User: How does this 65-residue minibinder sit on its target, a YbjN domain-containing protein from Chlamydiia?

Target: MIPLSLDSLYDYLTSQSIDVKRQIETDQLYVLFKVQDQEFPVFLRSIDDGELIQLLAFIPISLESKTIPEVARLLHLFNKEIDIPGFGMDEKAKVVFYRVVLPAIEGQVSGEIIGGYINSIKVITETFFPVIAAVVSGTATFSEIVKKANEMDADR

Starting design: GEERREEARKILRKWAAEHLEDMPEEELKELIEKIIDEFERAGGETEQELRATFMSFFGDYLFGR

Folding the sequences together gives this model.
């Protein structure tokens, strides 16, 4: 357990060879990952007066008004299937994100749990980004994604 | 320099038009200068670094209210 502070988190993550960076103006840490030639950030910040730690990834895609309803259904389906939900979207801002908020216990957090969540967000984004991108662009529909998933289950 | 700052302003206004369309012009102008100041303080040089800086303020805008 370490204090929920950006200095303590920075020192821990650096000790694990994670290339974490500071964002001074917003009082955040972030890590950059890649998916299909695009970089995406995972931000860490303390909220609620040090009671919570927020992990926030922005999926490197911009929503299109025409496909927003299909993307919303897709993200809902994915959140049912993953053990650490979840995905979200803001229709007005046209962004897709992955947001997790964890409680501190007596002002402390587990660095190991935080590092595990960072890796999970990376893996989840890498896994689901291609399907999210296809539905955002309209190259696949929600129904086609569900049909393909059902066919894969039947072939087992 | 000032030329690089003006290039960054153009890029940031494009991203803001895409993601922050309801922000009043006065507020947007102040935000853009804050983003550029942070980008330069961090020794930023690439558009990818500028985007990471933009997204840091953008996340605060979405969830920090």
């Amino acid at each position: 357990m370490i204090p929920l502070s950006l200095d303590s988190l920075y020192d821990y993550l650096t000790s694990q060879s994670i290339d974490v960076k500071r964002q001074i103006e917003t009082d955040q840490l972030y890590v950059l990952f890649k998916v299909q030639d695009q970089e995406f950030p995972v931000f860490l910040r303390s909220i609620d007066d040090g009671e919570l730690i927020q992990l926030l990834a922005f999926i490197p895609i911009s929503l299109e008004s025409k496909t927003i309803p299909e993307v919303a259904r897709l993200l809902h389906l994915f959140n049912k299937e993953i053990d650490i939900p979840g995905f979200g979207m803001d229709e007005k801002a046209k962004v897709v994100f992955y947001r997790v908020v964890l409680p501190a216990i007596e002002g402390q957090v587990s660095g190991e749990i935080i590092g595990g969540y960072i890796n999970s967000i990376k893996v989840i984004t890498e896994t689901f980004f291609p399907v999210i991108a296809a539905v955002v662009s309209g190259t696949a529909t929600f129904s086609e994604i569900v049909k393909k998933a059902n066919e894969m289950d039947a072939d087992r | 320099g000032e030329e690089r700052r003006e290039e960054a302003r153009k890029i940031l206004r494009k991203w803001a038009a895409e993601h922050l369309e309801d922000m009043p012009e006065e507020e947007l102008k102040e935000l853009i200068e804050k983003i550029i100041d942070e980008f330069e303080r961090a020794g930023g040089e690439t558009e990818q670094e500028l985007r990471a800086t933009f997204m840091s303020f953008f996340g605060d805008y979405l969830f920090g209210r």

Model: Every structure and outcome here is a model prediction, not an experimental result. The binder leans mainly on its third helix, where Met55, Phe58, Leu62 and Phe63 cover a hydrophobic surface including the target's Phe43, Leu56, Phe58 and Phe97. Binder Asp60 forms a salt bridge with target Arg45. On either side, the first helix reaches target Ala93 and the second meets target Gln23 to Glu25.

User: Suppose the binder has arginine in place of Gln48. What happens to binding?

Model: Probably little change, so the starting design remains the parent, the one new swaps build on. Either third-helix residue only grazes target Glu39, and arginine forms no salt bridge despite its opposite charge.

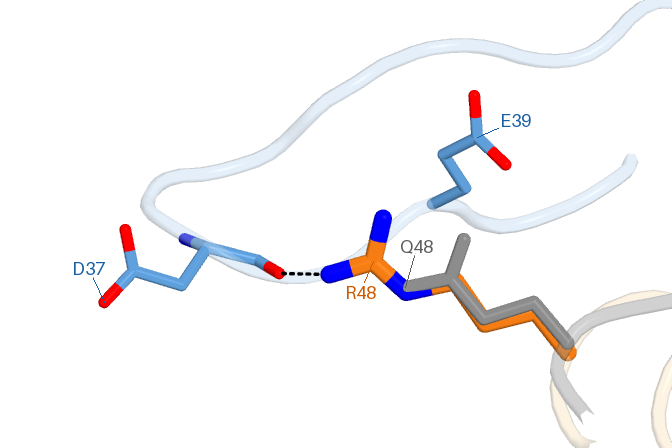
Arginine (orange) in place of Gln48 (gray), with target Asp37 and Glu39 in blue. In every panel, a dashed line is a polar contact in that particular model; the text counts only contacts that most of the models share.

User: True or false: lysine in place of Glu38, with tryptophan in place of Phe58, strengthens binding.

Model: False; predicted binding weakens. In the parent, second-helix Glu38 touches target Gln23 and Glu25, while binder Phe58 meets target Phe58, Ala93 and Val95. This design cannot be placed reliably, so contacts offer no explanation, and neither swap can be blamed alone.

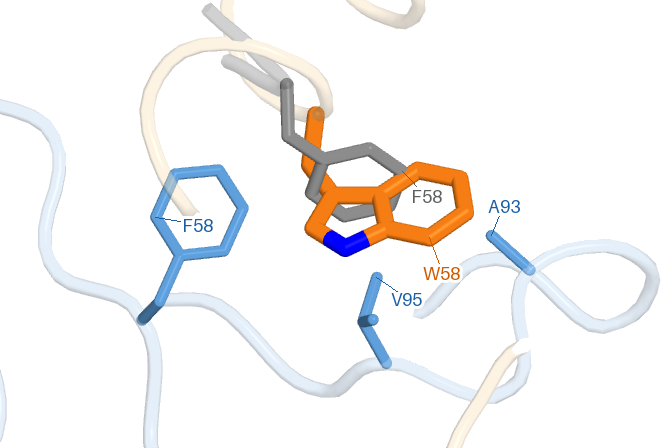
Tryptophan in place of binder Phe58, with target Phe58, Ala93 and Val95.

User: Is it correct that phenylalanine in place of Arg41 outperforms the parent?

Model: No, predicted performance is on par, and the parent stays. Both side chains rest against target Ile24 from the second helix, suggesting that this contact needs no charge.

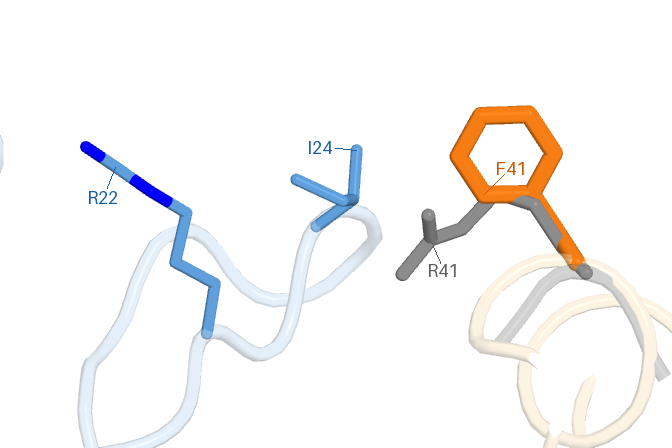
Phenylalanine in place of Arg41, with target Arg22 and Ile24.

User: Is asparagine in place of Gly59 likely to make the binder stickier?

Model: Yes, likely stickier, and this becomes the parent. Glycine, in the third helix, hardly reaches target Leu56 and Phe58. Asparagine lies against Leu56 and hydrogen-bonds to target Gln28 and Gln54, so its short amide seems to fill a gap while satisfying polar neighbours.

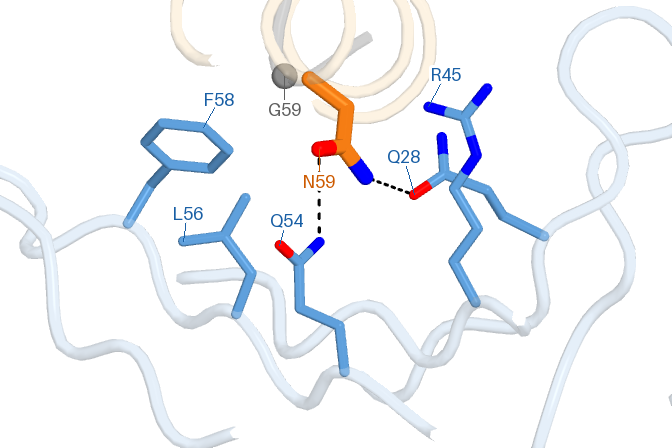
Asparagine in place of Gly59, with target Gln28, Gln54 and Leu56.

User: Suppose tyrosine goes in place of Asn59. What happens?

Model: Binding probably weakens, so asparagine stays. Tyrosine leans against target Arg45 and Gln54 but loses the hydrogen bonds to target Gln28 and Gln54, which the ring apparently cannot make up for.

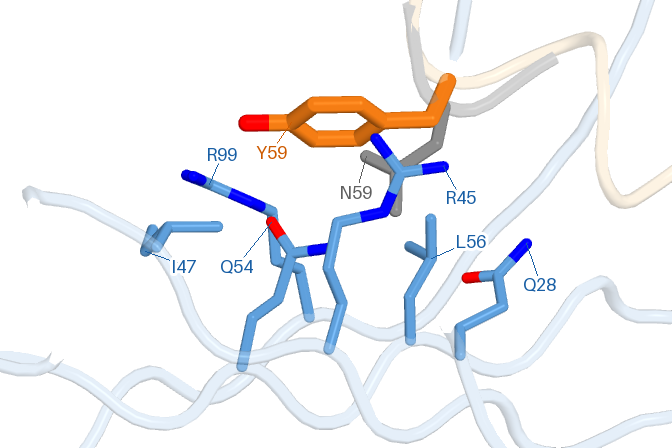
Tyrosine in place of Asn59, with target Gln28, Arg45 and Gln54.

User: True or false: alanine in place of Glu38 strengthens binding.

Model: True, predicted binding improves, and alanine is carried forward. Glutamate hydrogen-bonds to the backbone of target Ile24 and Glu25, but holds its negative charge near that of Glu25. Alanine simply touches Glu25. Less repulsion and a smaller, helix-friendly side chain may outweigh the lost bonds.

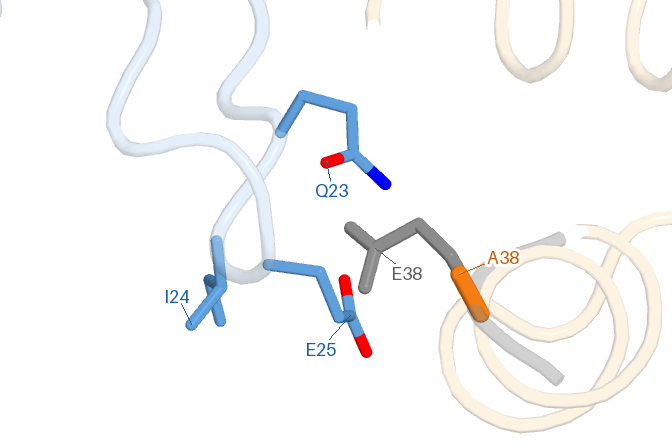
Alanine in place of Glu38, with target Gln23, Ile24 and Glu25.

User: Is it correct that arginine in place of His19 beats the parent?

Model: No, it is predicted to underperform badly. Histidine, in the first helix, hydrogen-bonds to the backbone of target Ala93 and touches Val95. Arginine keeps the Val95 contact but bonds to target Ser62 instead, and binder Asn59 loses its bond to target Gln54. The longer side chain seems a poor match for the backbone site.

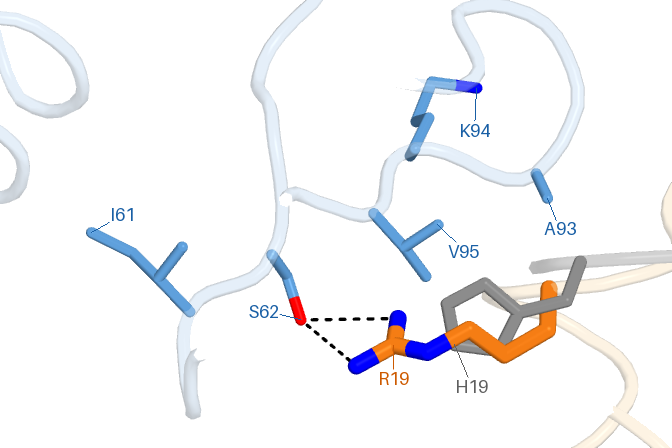
Arginine in place of His19, with target Ser62, Ala93 and Val95.

User: Is glutamine in place of Ala38 likely to make the binder stickier?

Model: No, likely far less sticky. Both touch target Glu25, so the contacts don't explain the drop. Since glutamine is neutral, alanine's advantage may involve small size as well as lack of charge.

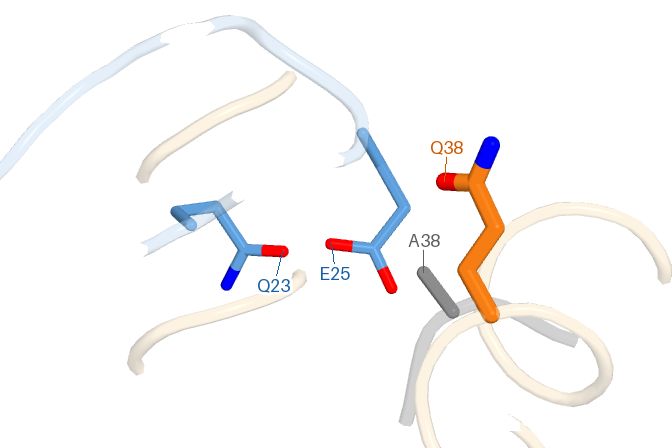
Glutamine in place of Ala38, with target Gln23 and Glu25.

User: Suppose the parent, now carrying Ala38, takes tyrosine in place of Asn59. What happens?

Model: Binding probably weakens sharply. Tyrosine again trades hydrogen bonds with target Gln28 and Gln54 for contact with Arg45 and Gln54, reinforcing the inference that this spot suits a compact amide.

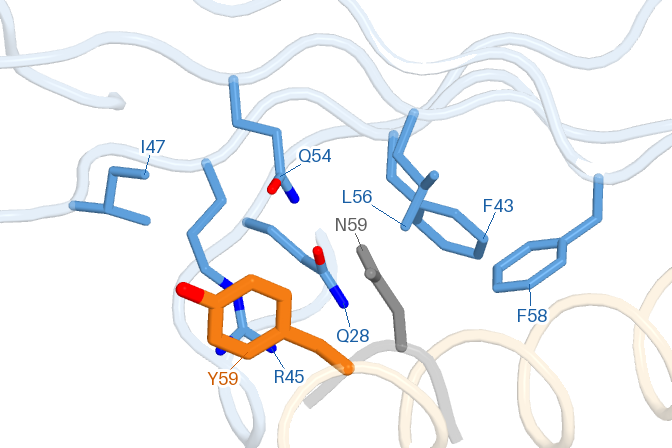
Tyrosine in place of Asn59, with target Gln28, Arg45, Gln54 and Phe58.

User: True or false: histidine in place of the binder's Phe58 strengthens binding.

Model: False; predicted binding gets much weaker. Phenylalanine nestles against target Phe58, Ala93 and Val95, whereas histidine only skims the last two. Binder Asn59 also loses its bond to target Gln54. A polar ring probably suits this greasy patch poorly.

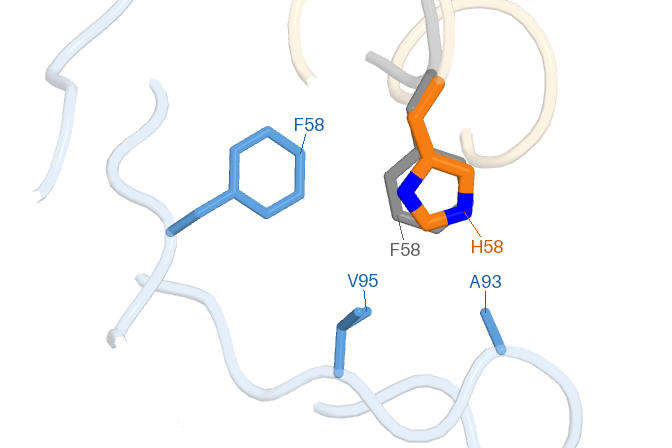
Histidine in place of binder Phe58, with target Phe58, Ala93 and Val95.

User: Is it correct that glycine in place of Met55 outperforms the parent?

Model: No, it is predicted to fall far short. Methionine lies against target Phe43 and Phe58, while the glycine design has no dependable placement. Removing a hydrophobic side chain and loosening the third helix are both plausible causes.

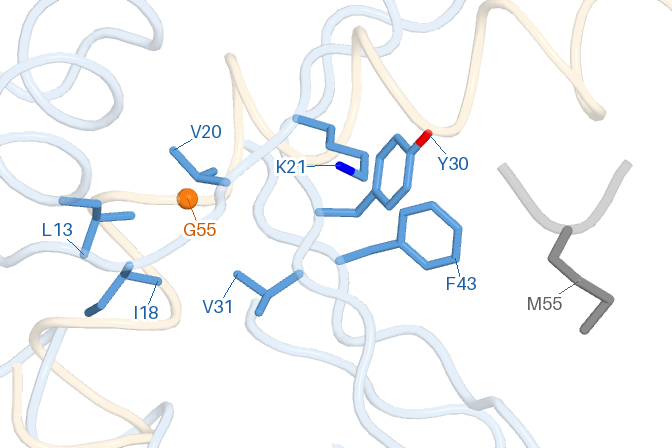
Glycine in place of Met55, laid onto the parent's pose, with target residues including Tyr30, Val31 and Phe43.

User: Are proline in place of Glu21 and leucine in place of Phe58 together likely to make the binder stickier?

Model: Yes, likely stickier, and both enter the parent. In the loop after the first helix, proline settles against target Lys92, which glutamate scarcely reaches. Leucine keeps contact with target Phe58 but gives up Ala93 and Val95, while binder Leu62 shifts from target Phe58 to Ala93. Proline may steady the loop while leucine keeps the patch nonpolar, but neither can be credited alone.

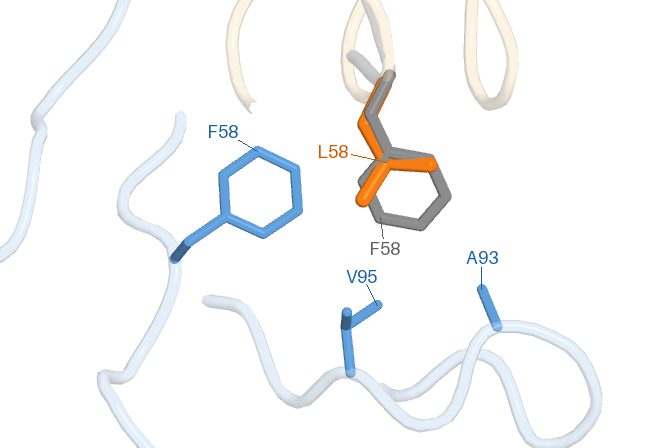
Leucine in place of binder Phe58, with target Phe58, Ala93 and Val95.

User: Suppose valine goes in place of His19. What happens?

Model: Binding probably weakens greatly. Valine still touches target Val95, but its side chain cannot hydrogen-bond to the Ala93 backbone. Target Lys92 also loses its contact with binder Pro21 and its salt bridge with binder Asp22, so histidine may help position that loop.

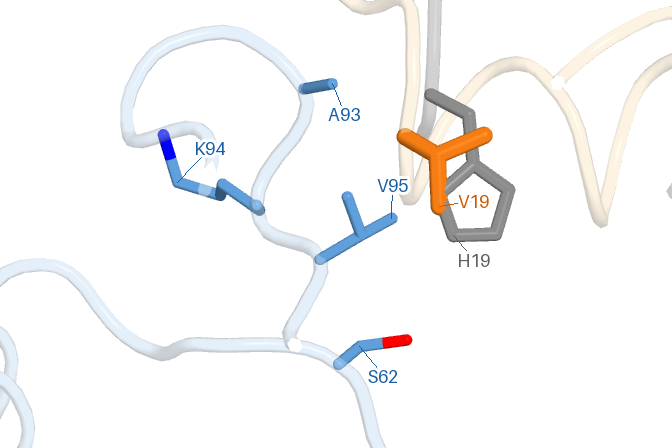
Valine in place of His19, with target Ala93, Lys94 and Val95.

User: True or false: glutamine in place of Gly64 strengthens binding.

Model: False; predicted binding is essentially unchanged, and the parent stays. Glycine, in the binder's tail, only brushes target Arg45, and glutamine finds no lasting partner.

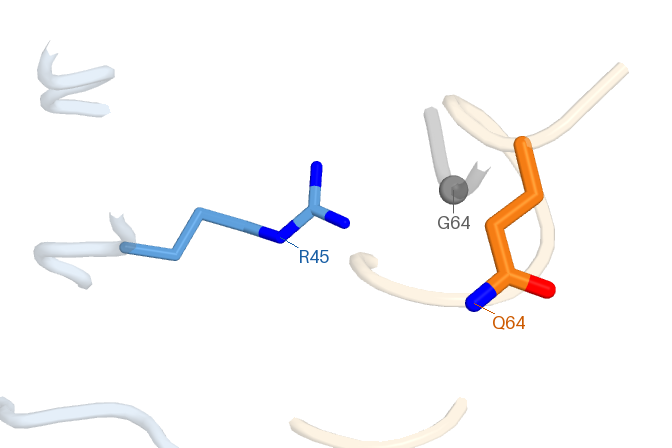
Glutamine in place of Gly64, with target Arg45.

User: Is it correct that tyrosine in place of His19 beats the parent?

Model: No, it is predicted to do far worse. Tyrosine keeps contact with target Val95 but, like arginine and valine, lacks the bond to the Ala93 backbone. That shared loss suggests the bond matters, and an aromatic ring alone is not enough.

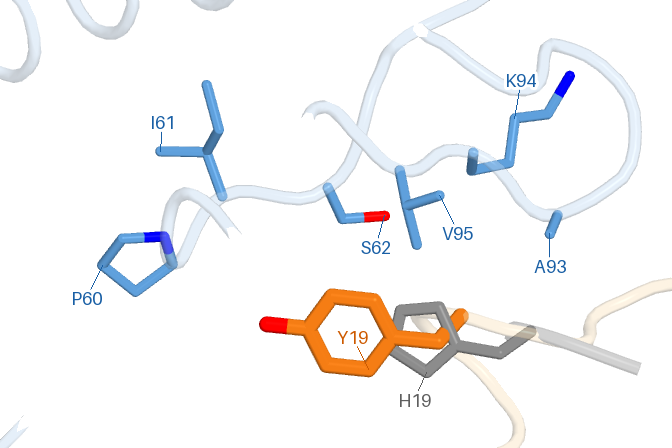
Tyrosine in place of His19, with target Ser62, Ala93 and Val95.

User: Are threonine in place of Glu18 and methionine in place of Arg65 likely to make the binder stickier?

Model: No, likely unchanged, and neither is kept. Threonine, in the first helix, drops glutamate's hydrogen bond to target Ser62. At the binder's end, arginine and methionine both make only glancing contact with target Arg45. Both positions look peripheral, though the swaps could offset each other.

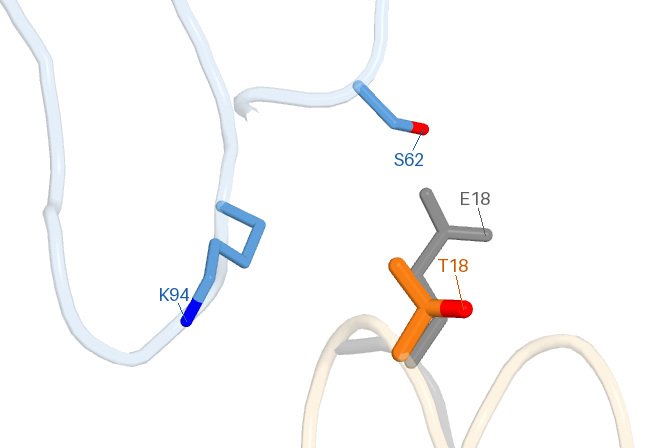
Threonine in place of Glu18, with target Ser62 and Lys94.

User: Suppose phenylalanine goes in place of Ser56. What happens?

Model: Binding probably weakens. This third-helix position keeps its contacts with target Gln23 and Phe43 and its backbone hydrogen bond to Gln28, and the ring also presses against target Gln28 and Tyr30. However, binder Ala52 loses touch with target Tyr30, His19 with target Val95, and Glu18 loses its bond to target Ser62. The bulk may nudge the binder out of position.

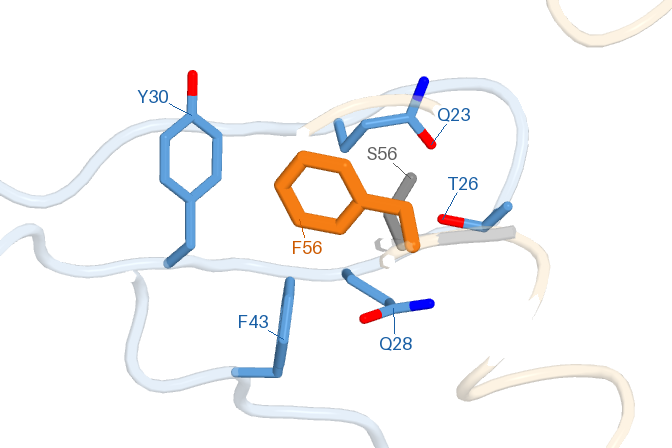
Phenylalanine in place of Ser56, with target Gln23, Gln28, Tyr30 and Phe43.

User: True or false: isoleucine in place of Ala52 strengthens binding.

Model: True, predicted binding improves, and the swap is kept. From the third helix, alanine touches only target Tyr30, while isoleucine also reaches Leu32, plausibly burying more hydrophobic surface. Binder Gln48 gains a hydrogen bond to target Glu39, and binder Glu18 loses its bond to target Ser62.

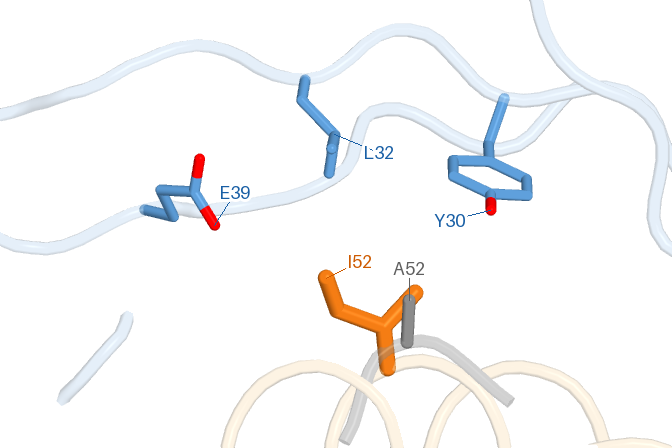
Isoleucine in place of Ala52, with target Tyr30, Leu32 and Glu39.

User: Which design is best overall?

Model: The one combining Pro21, Ala38, Ile52, Leu58 and Asn59. It is predicted to bind far better than the start, with a confidently modelled interface.

Its sequence is: GEERREEARKILRKWAAEHLPDMPEEELKELIEKIIDAFERAGGETEQELRITFMSFLNDYLFGR

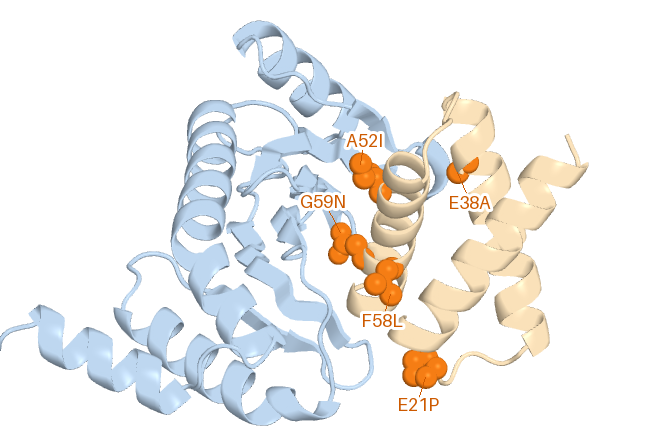
The final complex, with the target pale blue, the binder pale orange and side chains that differ from the start as orange spheres.

User: What does this target want from a binder?

Model: The predictions favor a third helix that lays nonpolar side chains across the target's strands: Ile52 against target Tyr30 and Leu32, Met55 against target Phe43 and Phe58, and Leu58 against target Phe58. Binder Phe63 covers target Leu56 and Phe97, and binder Asp60 pairs with target Arg45, though no swap tests either.

They also favor well-fitted polar groups, with binder Asn59 bonding to target Gln28 and Gln54, and binder His19 to the backbone of target Ala93. Small residues suit binder positions 38 and 56, while Pro21 is supported only together with Leu58.

They disfavor replacing the binder's His19, putting large rings at 56 or 59, glutamine at 38 or histidine at 58, and stripping position 55 to glycine. The swaps tried at 18, 41, 48, 64 and 65 make little predicted difference.